User: The target is a type II toxin-antitoxin system RelE family toxin from uncultured Tessaracoccus sp.

Target sequence: MAWTIEFTTKAAKAFRKLDKPVQRRIATFLRDVADGEPRRKGKPLKADLAGLWRWPVGDWRVVANLEDDVLLILVVDVDHRSRVYTQ

Starting nanobody, numbered sequentially: QVQLQESGGGLVQPGGSLRLSCSASGSISSDSDMGWYRQALGKQRELVANIMMGVIIEYIDSVKGRFTISRDNAKNMVYLQMNSLKPEDTAVYFCNAEVDEDPYTSDDIDYWGQGTQVTVSS

Expert: All structures here, and every gain, loss or neutral effect, are computed estimates rather than measurements.

User: What does D31E+I57L+E98Q do? Binder Asp31 salt-bridges target Arg24, Glu98 grazes target Lys20, and Ile57 packs against target Glu6 while hydrogen-bonding, backbone to backbone, with target Ile5 and Phe7.

Expert: The modelled interface improves, making this the incumbent. Glu31 pairs with target Arg31, Gln98 has no steady partner, and Leu57 keeps the strand pairing while also reaching target Thr4. That extra packing may help, though no change is isolated.

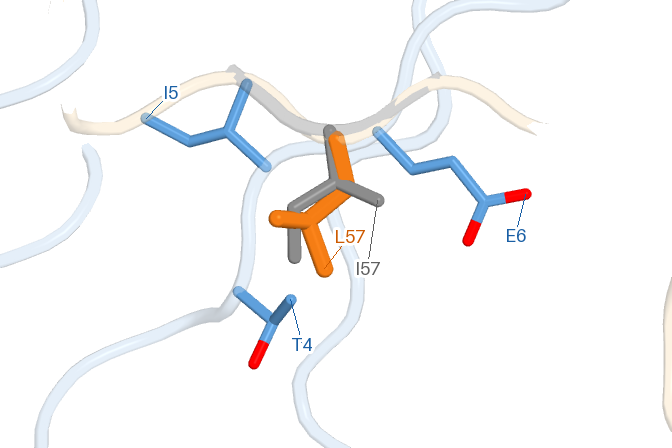
I57L beside target Thr4, Ile5 and Glu6, with the old side chain gray, the new orange and target residues blue. The close-ups each come from a single predicted structure, whose polar contacts are dashed; a bond that most other predictions lack is treated as absent in the text.

User: And I56R+L57T? Next to strand-pairing Leu57, binder Ile56 rests against target Ile5, Phe7, Phe15 and Ala27.

Expert: The predicted effect is strongly negative, with no reliable binding arrangement. Arginine probably suits that hydrophobic patch poorly.

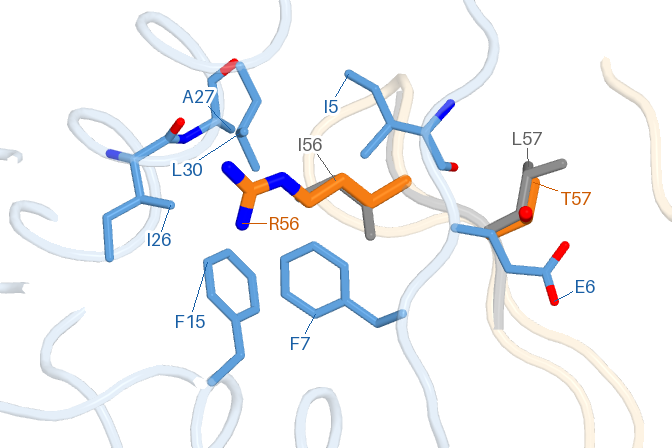
I56R+L57T overlaid on the earlier pose, near target Ile5, Phe7, Phe15 and Ala27.

User: What about M52F+M53I+V55D? Met52 touches target Ala12 and Phe15; Met53, target Phe15, Gln23, Arg24, Ala27 and Arg31; Val55, target Arg31.

Expert: The modelled interface improves greatly, and this becomes the incumbent. Phe52 adds target Phe7 and Arg16, Ile53 keeps target Phe15, Arg24 and Ala27, and Asp55 skims target Ile5. Glu31 returns to target Arg24. Less flexible hydrophobic side chains plausibly fit this helix face better than methionines.

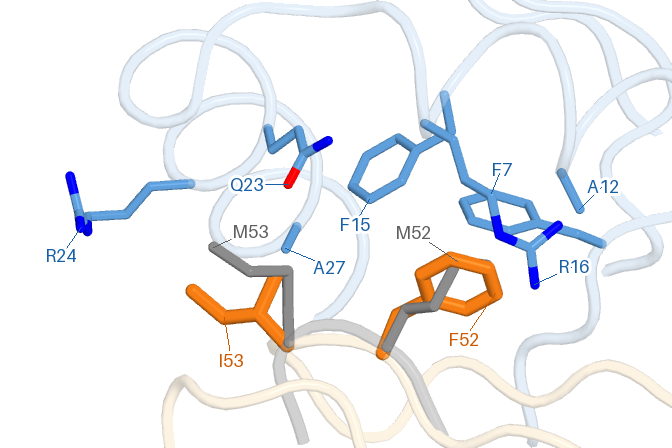
M52F and M53I against target Phe7, Ala12, Phe15, Arg16, Arg24 and Ala27.

User: How does E31H+F52Y+I56R fare? Glu31 and Phe52 hold those contacts, while Ile56 now touches target Ile5, Glu6, Phe7 and Ala27.

Expert: It is predicted to diminish binding sharply, and no dependable pose emerges. Charge at position 56 is again a suspect, though the other changes may contribute.

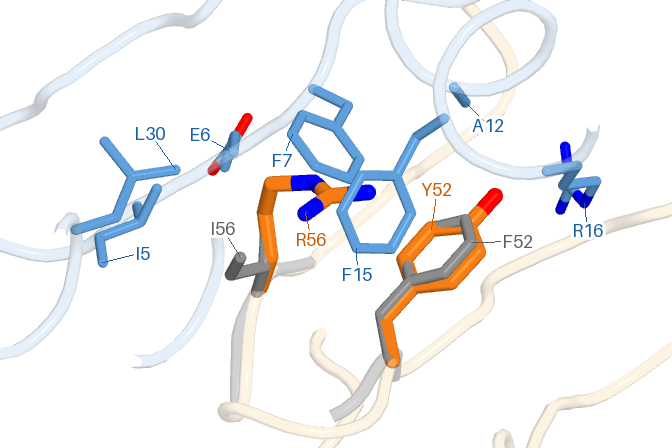
F52Y and I56R overlaid on the earlier pose, near target Ile5, Phe7, Phe15 and Arg16.

User: And F52Y+Y59R+D100N? Phe52 sits against the helix, Tyr59 against target Glu6, and Asp100 against target Lys20.

Expert: The modelled interface deteriorates badly. Yet Tyr52 keeps its packing and hydrogen-bonds to target Arg16, Arg59 salt-bridges target Glu6, and Asn100 still meets target Lys20. These contacts leave the loss unexplained.

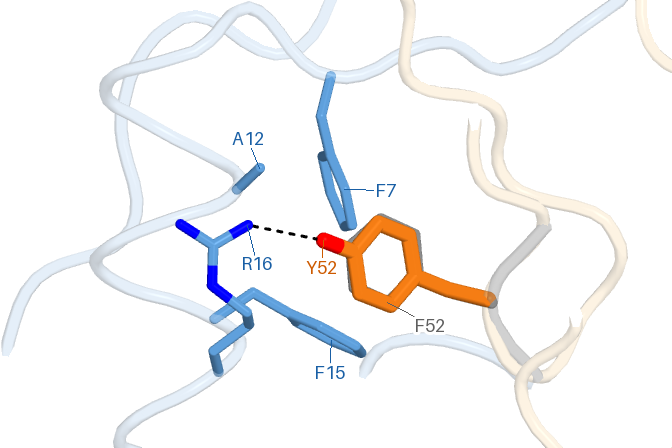
F52Y among target Phe7, Ala12, Phe15 and Arg16.

User: What of D108T alone? Asp108, in CDR3, salt-bridges target Lys20.

Expert: The predicted effect is positive, giving a new incumbent. Thr108 makes no lasting contact, but Asp100 takes over the salt bridge and Glu31 packs against target Arg24. Perhaps the two aspartates were competing for one lysine.

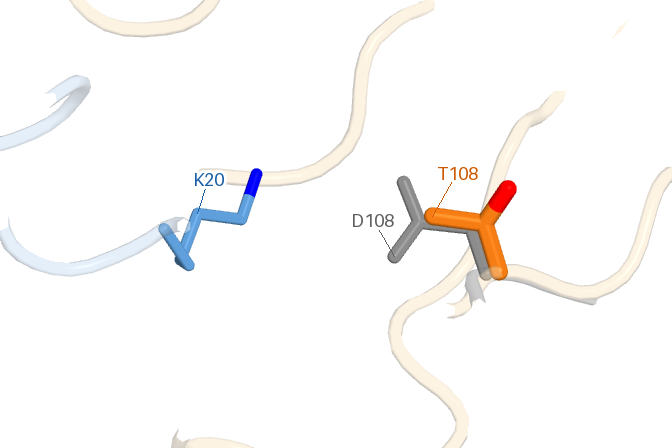
D108T near target Lys20.

User: What follows from L57D+D100Y+Y104R? Leu57 pairs with the target strand, Asp100 with target Lys20, and Tyr104 brushes target Pro21.

Expert: A steep deterioration of the modelled interface, leaving no credible pose. Aspartate favors strands poorly and would sit near target Glu6, which may undermine the pairing.

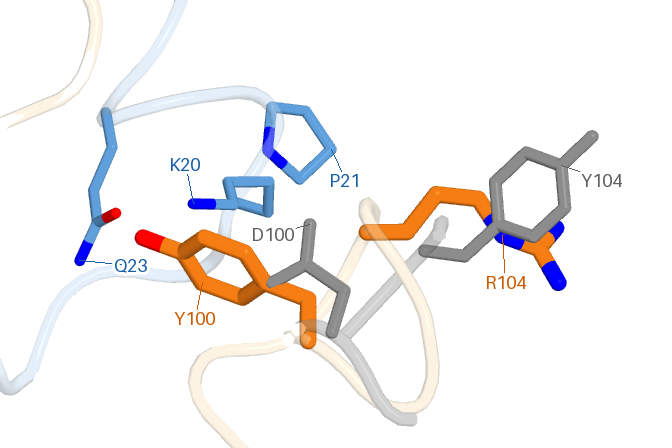
D100Y and Y104R overlaid on the earlier pose, near target Lys20, Pro21 and Gln23.

User: How about N50Q+I56V+Y59L? Asn50 grazes target Arg16, Ile56 occupies the hydrophobic patch, and Tyr59 lies against target Glu6.

Expert: These changes are predicted to diminish binding greatly, and the model finds no convincing placement. Shrinking two packing residues together may remove too much support.

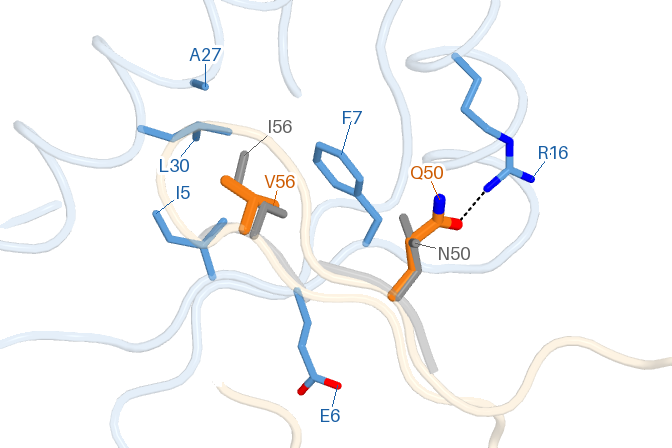
N50Q and I56V near target Ile5, Phe7, Arg16 and Ala27.

User: And G54D+Y59W+D100P? Gly54 lies lightly against target Ala27 and Arg31, Tyr59 touches target Glu6, and Asp100 salt-bridges target Lys20.

Expert: The predicted effect is heavily negative. Asp54 only grazes target Arg31, Trp59 and Pro100 keep packing without the salt bridge, and Ile53 loses target Phe15. The CDR2 turn may need glycine's flexibility.

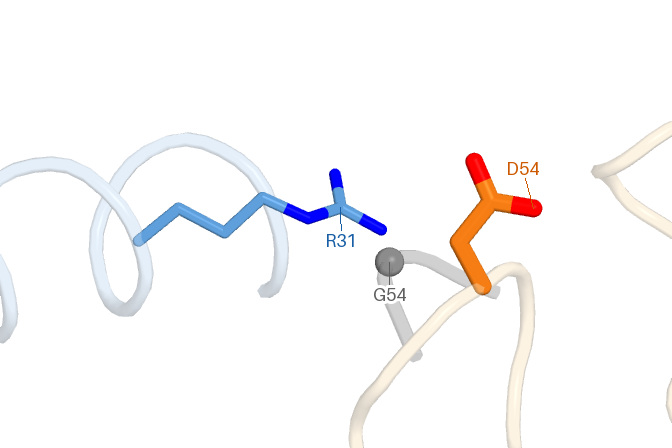
G54D near target Arg31, with the old binder overlaid on the new pose.

User: What does S30P do? Ser30, in CDR1, has no steady target contact.

Expert: The predicted effect is neutral, so the incumbent stays. Pro30 also has no partner, which probably explains the tolerance.

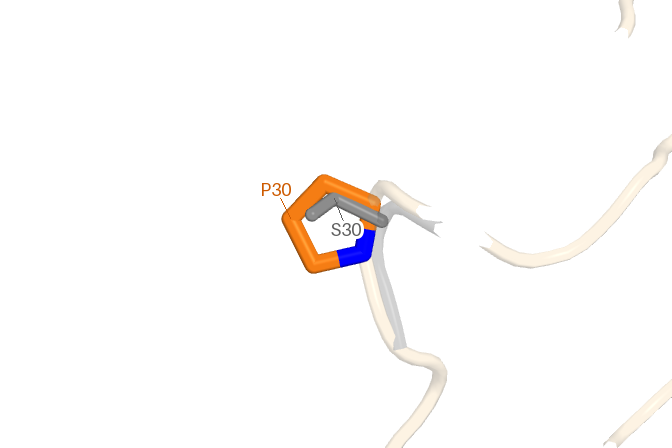
S30P, with no target residue close enough to draw.

User: And D100A+E101K? Asp100 packs and pairs with target Lys20, while Glu101 has no regular partner.

Expert: The pair is predicted to boost binding and becomes the incumbent. Ala100 still packs on target Lys20, and Lys101 stays free. Asp55 gains a backbone hydrogen bond to target Arg31, and Ser106 reaches target Lys17. The salt bridge appears dispensable; a less acidic CDR3 may settle better.

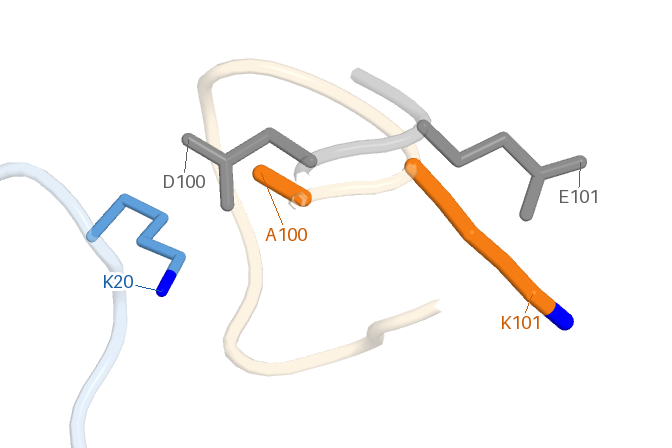
D100A and E101K near target Lys20.

User: What about F52H+I56T+S106T? Phe52 and Ile56 flank target Phe7, and Ser106 touches target Lys17.

Expert: The modelled interface deteriorates severely. The binder adopts another pose, where His52 and Thr56 lack steady contacts and Thr106 just reaches target Arg16. Making both hydrophobic anchors polar is the likely cause.

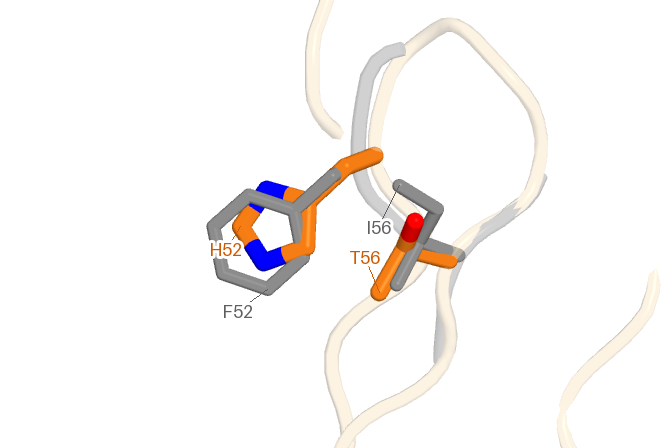
F52H and I56T, with the old binder overlaid on the new pose and no target residue close enough to draw.

User: And D55W+D102E+P103G? Asp55 has its backbone bond to target Arg31, Asp102 brushes target Lys20, and Pro103 brushes target Lys20 and Pro21.

Expert: The predicted effect is negative. Trp55 spreads over target Ile5, Ala27, Leu30 and Arg31, but Gly54 loses its own backbone bond to that arginine, and positions 100, 102 and 103 disengage. Bulk may distort the turn, or glycine may loosen CDR3.

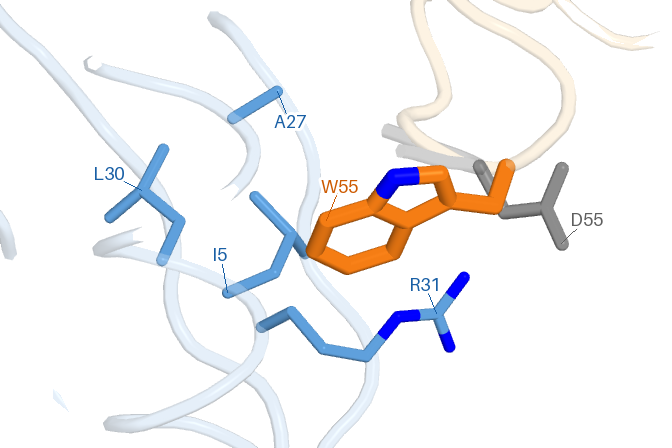
D55W against target Ile5, Ala27, Leu30 and Arg31.

User: What does I56F do? Ile56 contacts target Ile5, Glu6, Phe7 and Ala27.

Expert: It is predicted to diminish binding. Phe56 reaches further, to target Phe15, Ile26 and Leu30, but loses target Glu6, and Asp55 loses its backbone bond. The ring probably displaces the turn, so wider contact need not mean better fit.

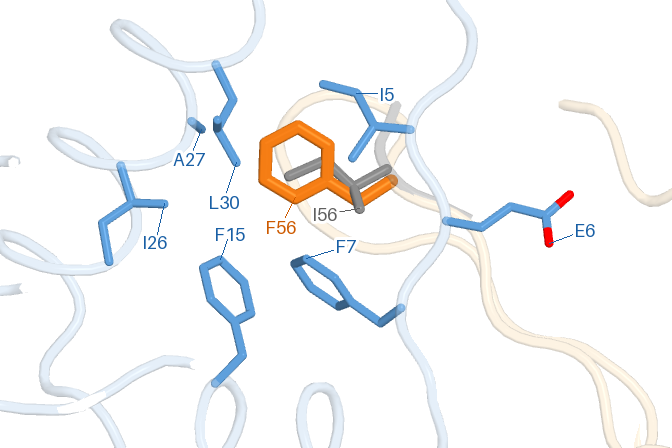
I56F among target Ile5, Phe7, Phe15, Ile26, Ala27 and Leu30.

User: How does L57F+D102G+T105R fare? Leu57 pairs with the strand, Asp102 skims target Lys20, and Thr105 skims target Asp19 and Lys20.

Expert: The modelled interface is about as good as before, and the incumbent remains. Phe57 preserves the pairing and touches target Thr4. Arg105 packs on target Lys17, replacing Ser106, and forms a backbone hydrogen bond with target Asp19. Position 57 seemingly accommodates a ring because it binds mainly through its backbone.

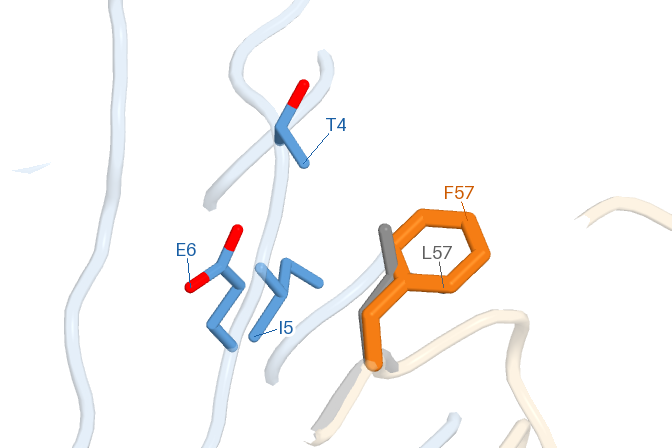
L57F beside target Thr4, Ile5 and Glu6.

User: And E58K+P103L? Glu58 packs on target Ala12 and salt-bridges target Arg16, while Pro103 grazes target Lys20 and Pro21.

Expert: The modelled interface deteriorates. Lys58 turns to target Thr8 and Thr9, Leu103 remains peripheral, and Phe52 loses target Ala12. Binder Asp33 picks up target Arg16, but the charge reversal probably costs more than that recovers.

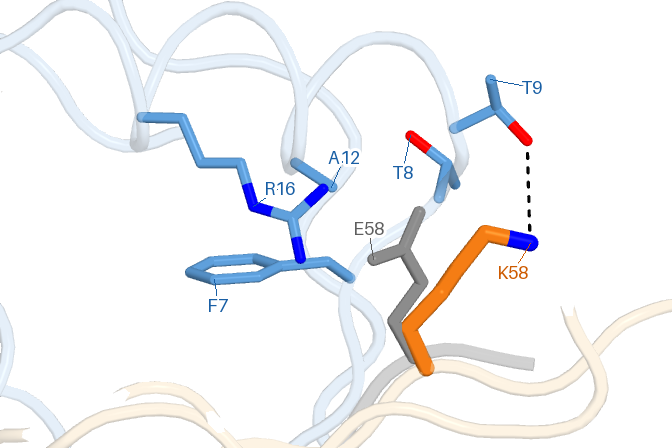
E58K near target Thr8, Thr9, Ala12 and Arg16.

User: What about N50L+D102S+S106Y? Asn50 grazes target Arg16, Asp102 grazes target Lys20, and Ser106 packs on target Lys17.

Expert: The predicted effect is negative. Leu50 and Ser102 stay marginal, Tyr106 adds target Leu18, and Asp55 loses its backbone bond. That loss may matter, but the cause is unclear.

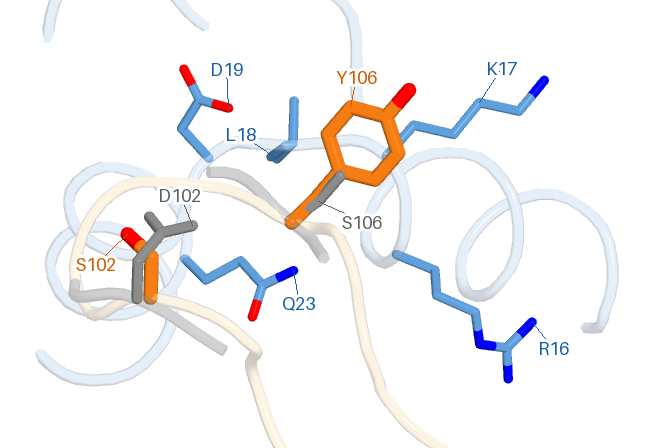
S106Y and D102S near target Lys17, Leu18 and Asp19.

User: Which design is best overall?

Expert: The incumbent from round eleven, carrying D31E+M52F+M53I+V55D+I57L+E98Q+D100A+E101K+D108T. Its modelled interface is confident and greatly improved over the start.

Final sequence: QVQLQESGGGLVQPGGSLRLSCSASGSISSESDMGWYRQALGKQRELVANIFIGDILEYIDSVKGRFTISRDNAKNMVYLQMNSLKPEDTAVYFCNAQVAKDPYTSDTIDYWGQGTQVTVSS

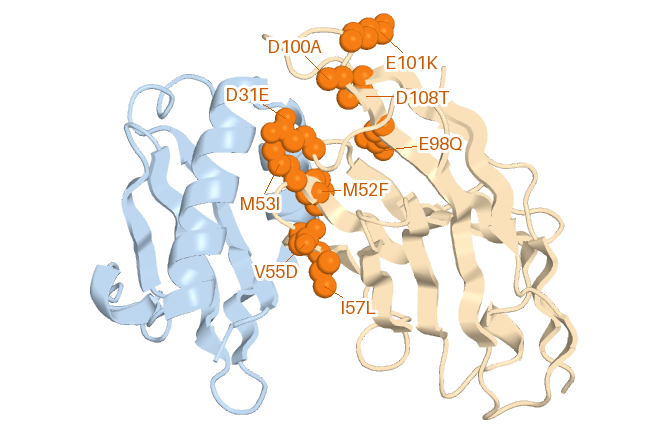
The final complex, with the target pale blue, the binder pale orange and side chains differing from the start as orange spheres.

User: What does this target want from a binder?

Expert: The predictions favor a hydrophobic CDR2 core, with Phe52, Ile53 and Ile56 covering target Ile5, Phe7, Ala12, Phe15 and Ala27. Position 57, leucine or phenylalanine, pairs its backbone with the target strand, while Tyr59 packs on target Glu6. Gly54 and Asp55 hold target Arg31 through backbone bonds, and acidic Glu31 and Glu58 meet target Arg24 and Arg16. CDR3 does well with light packing on target Lys17 and Lys20, without salt bridges.

The predictions disfavor a ring at binder position 56. Less certainly, since these changes come in groups, they disfavor polar residues at 52, 56 or 57, a shorter side chain at 56, bulk at 54 or 55, replacing Tyr59, and positive charge at 58.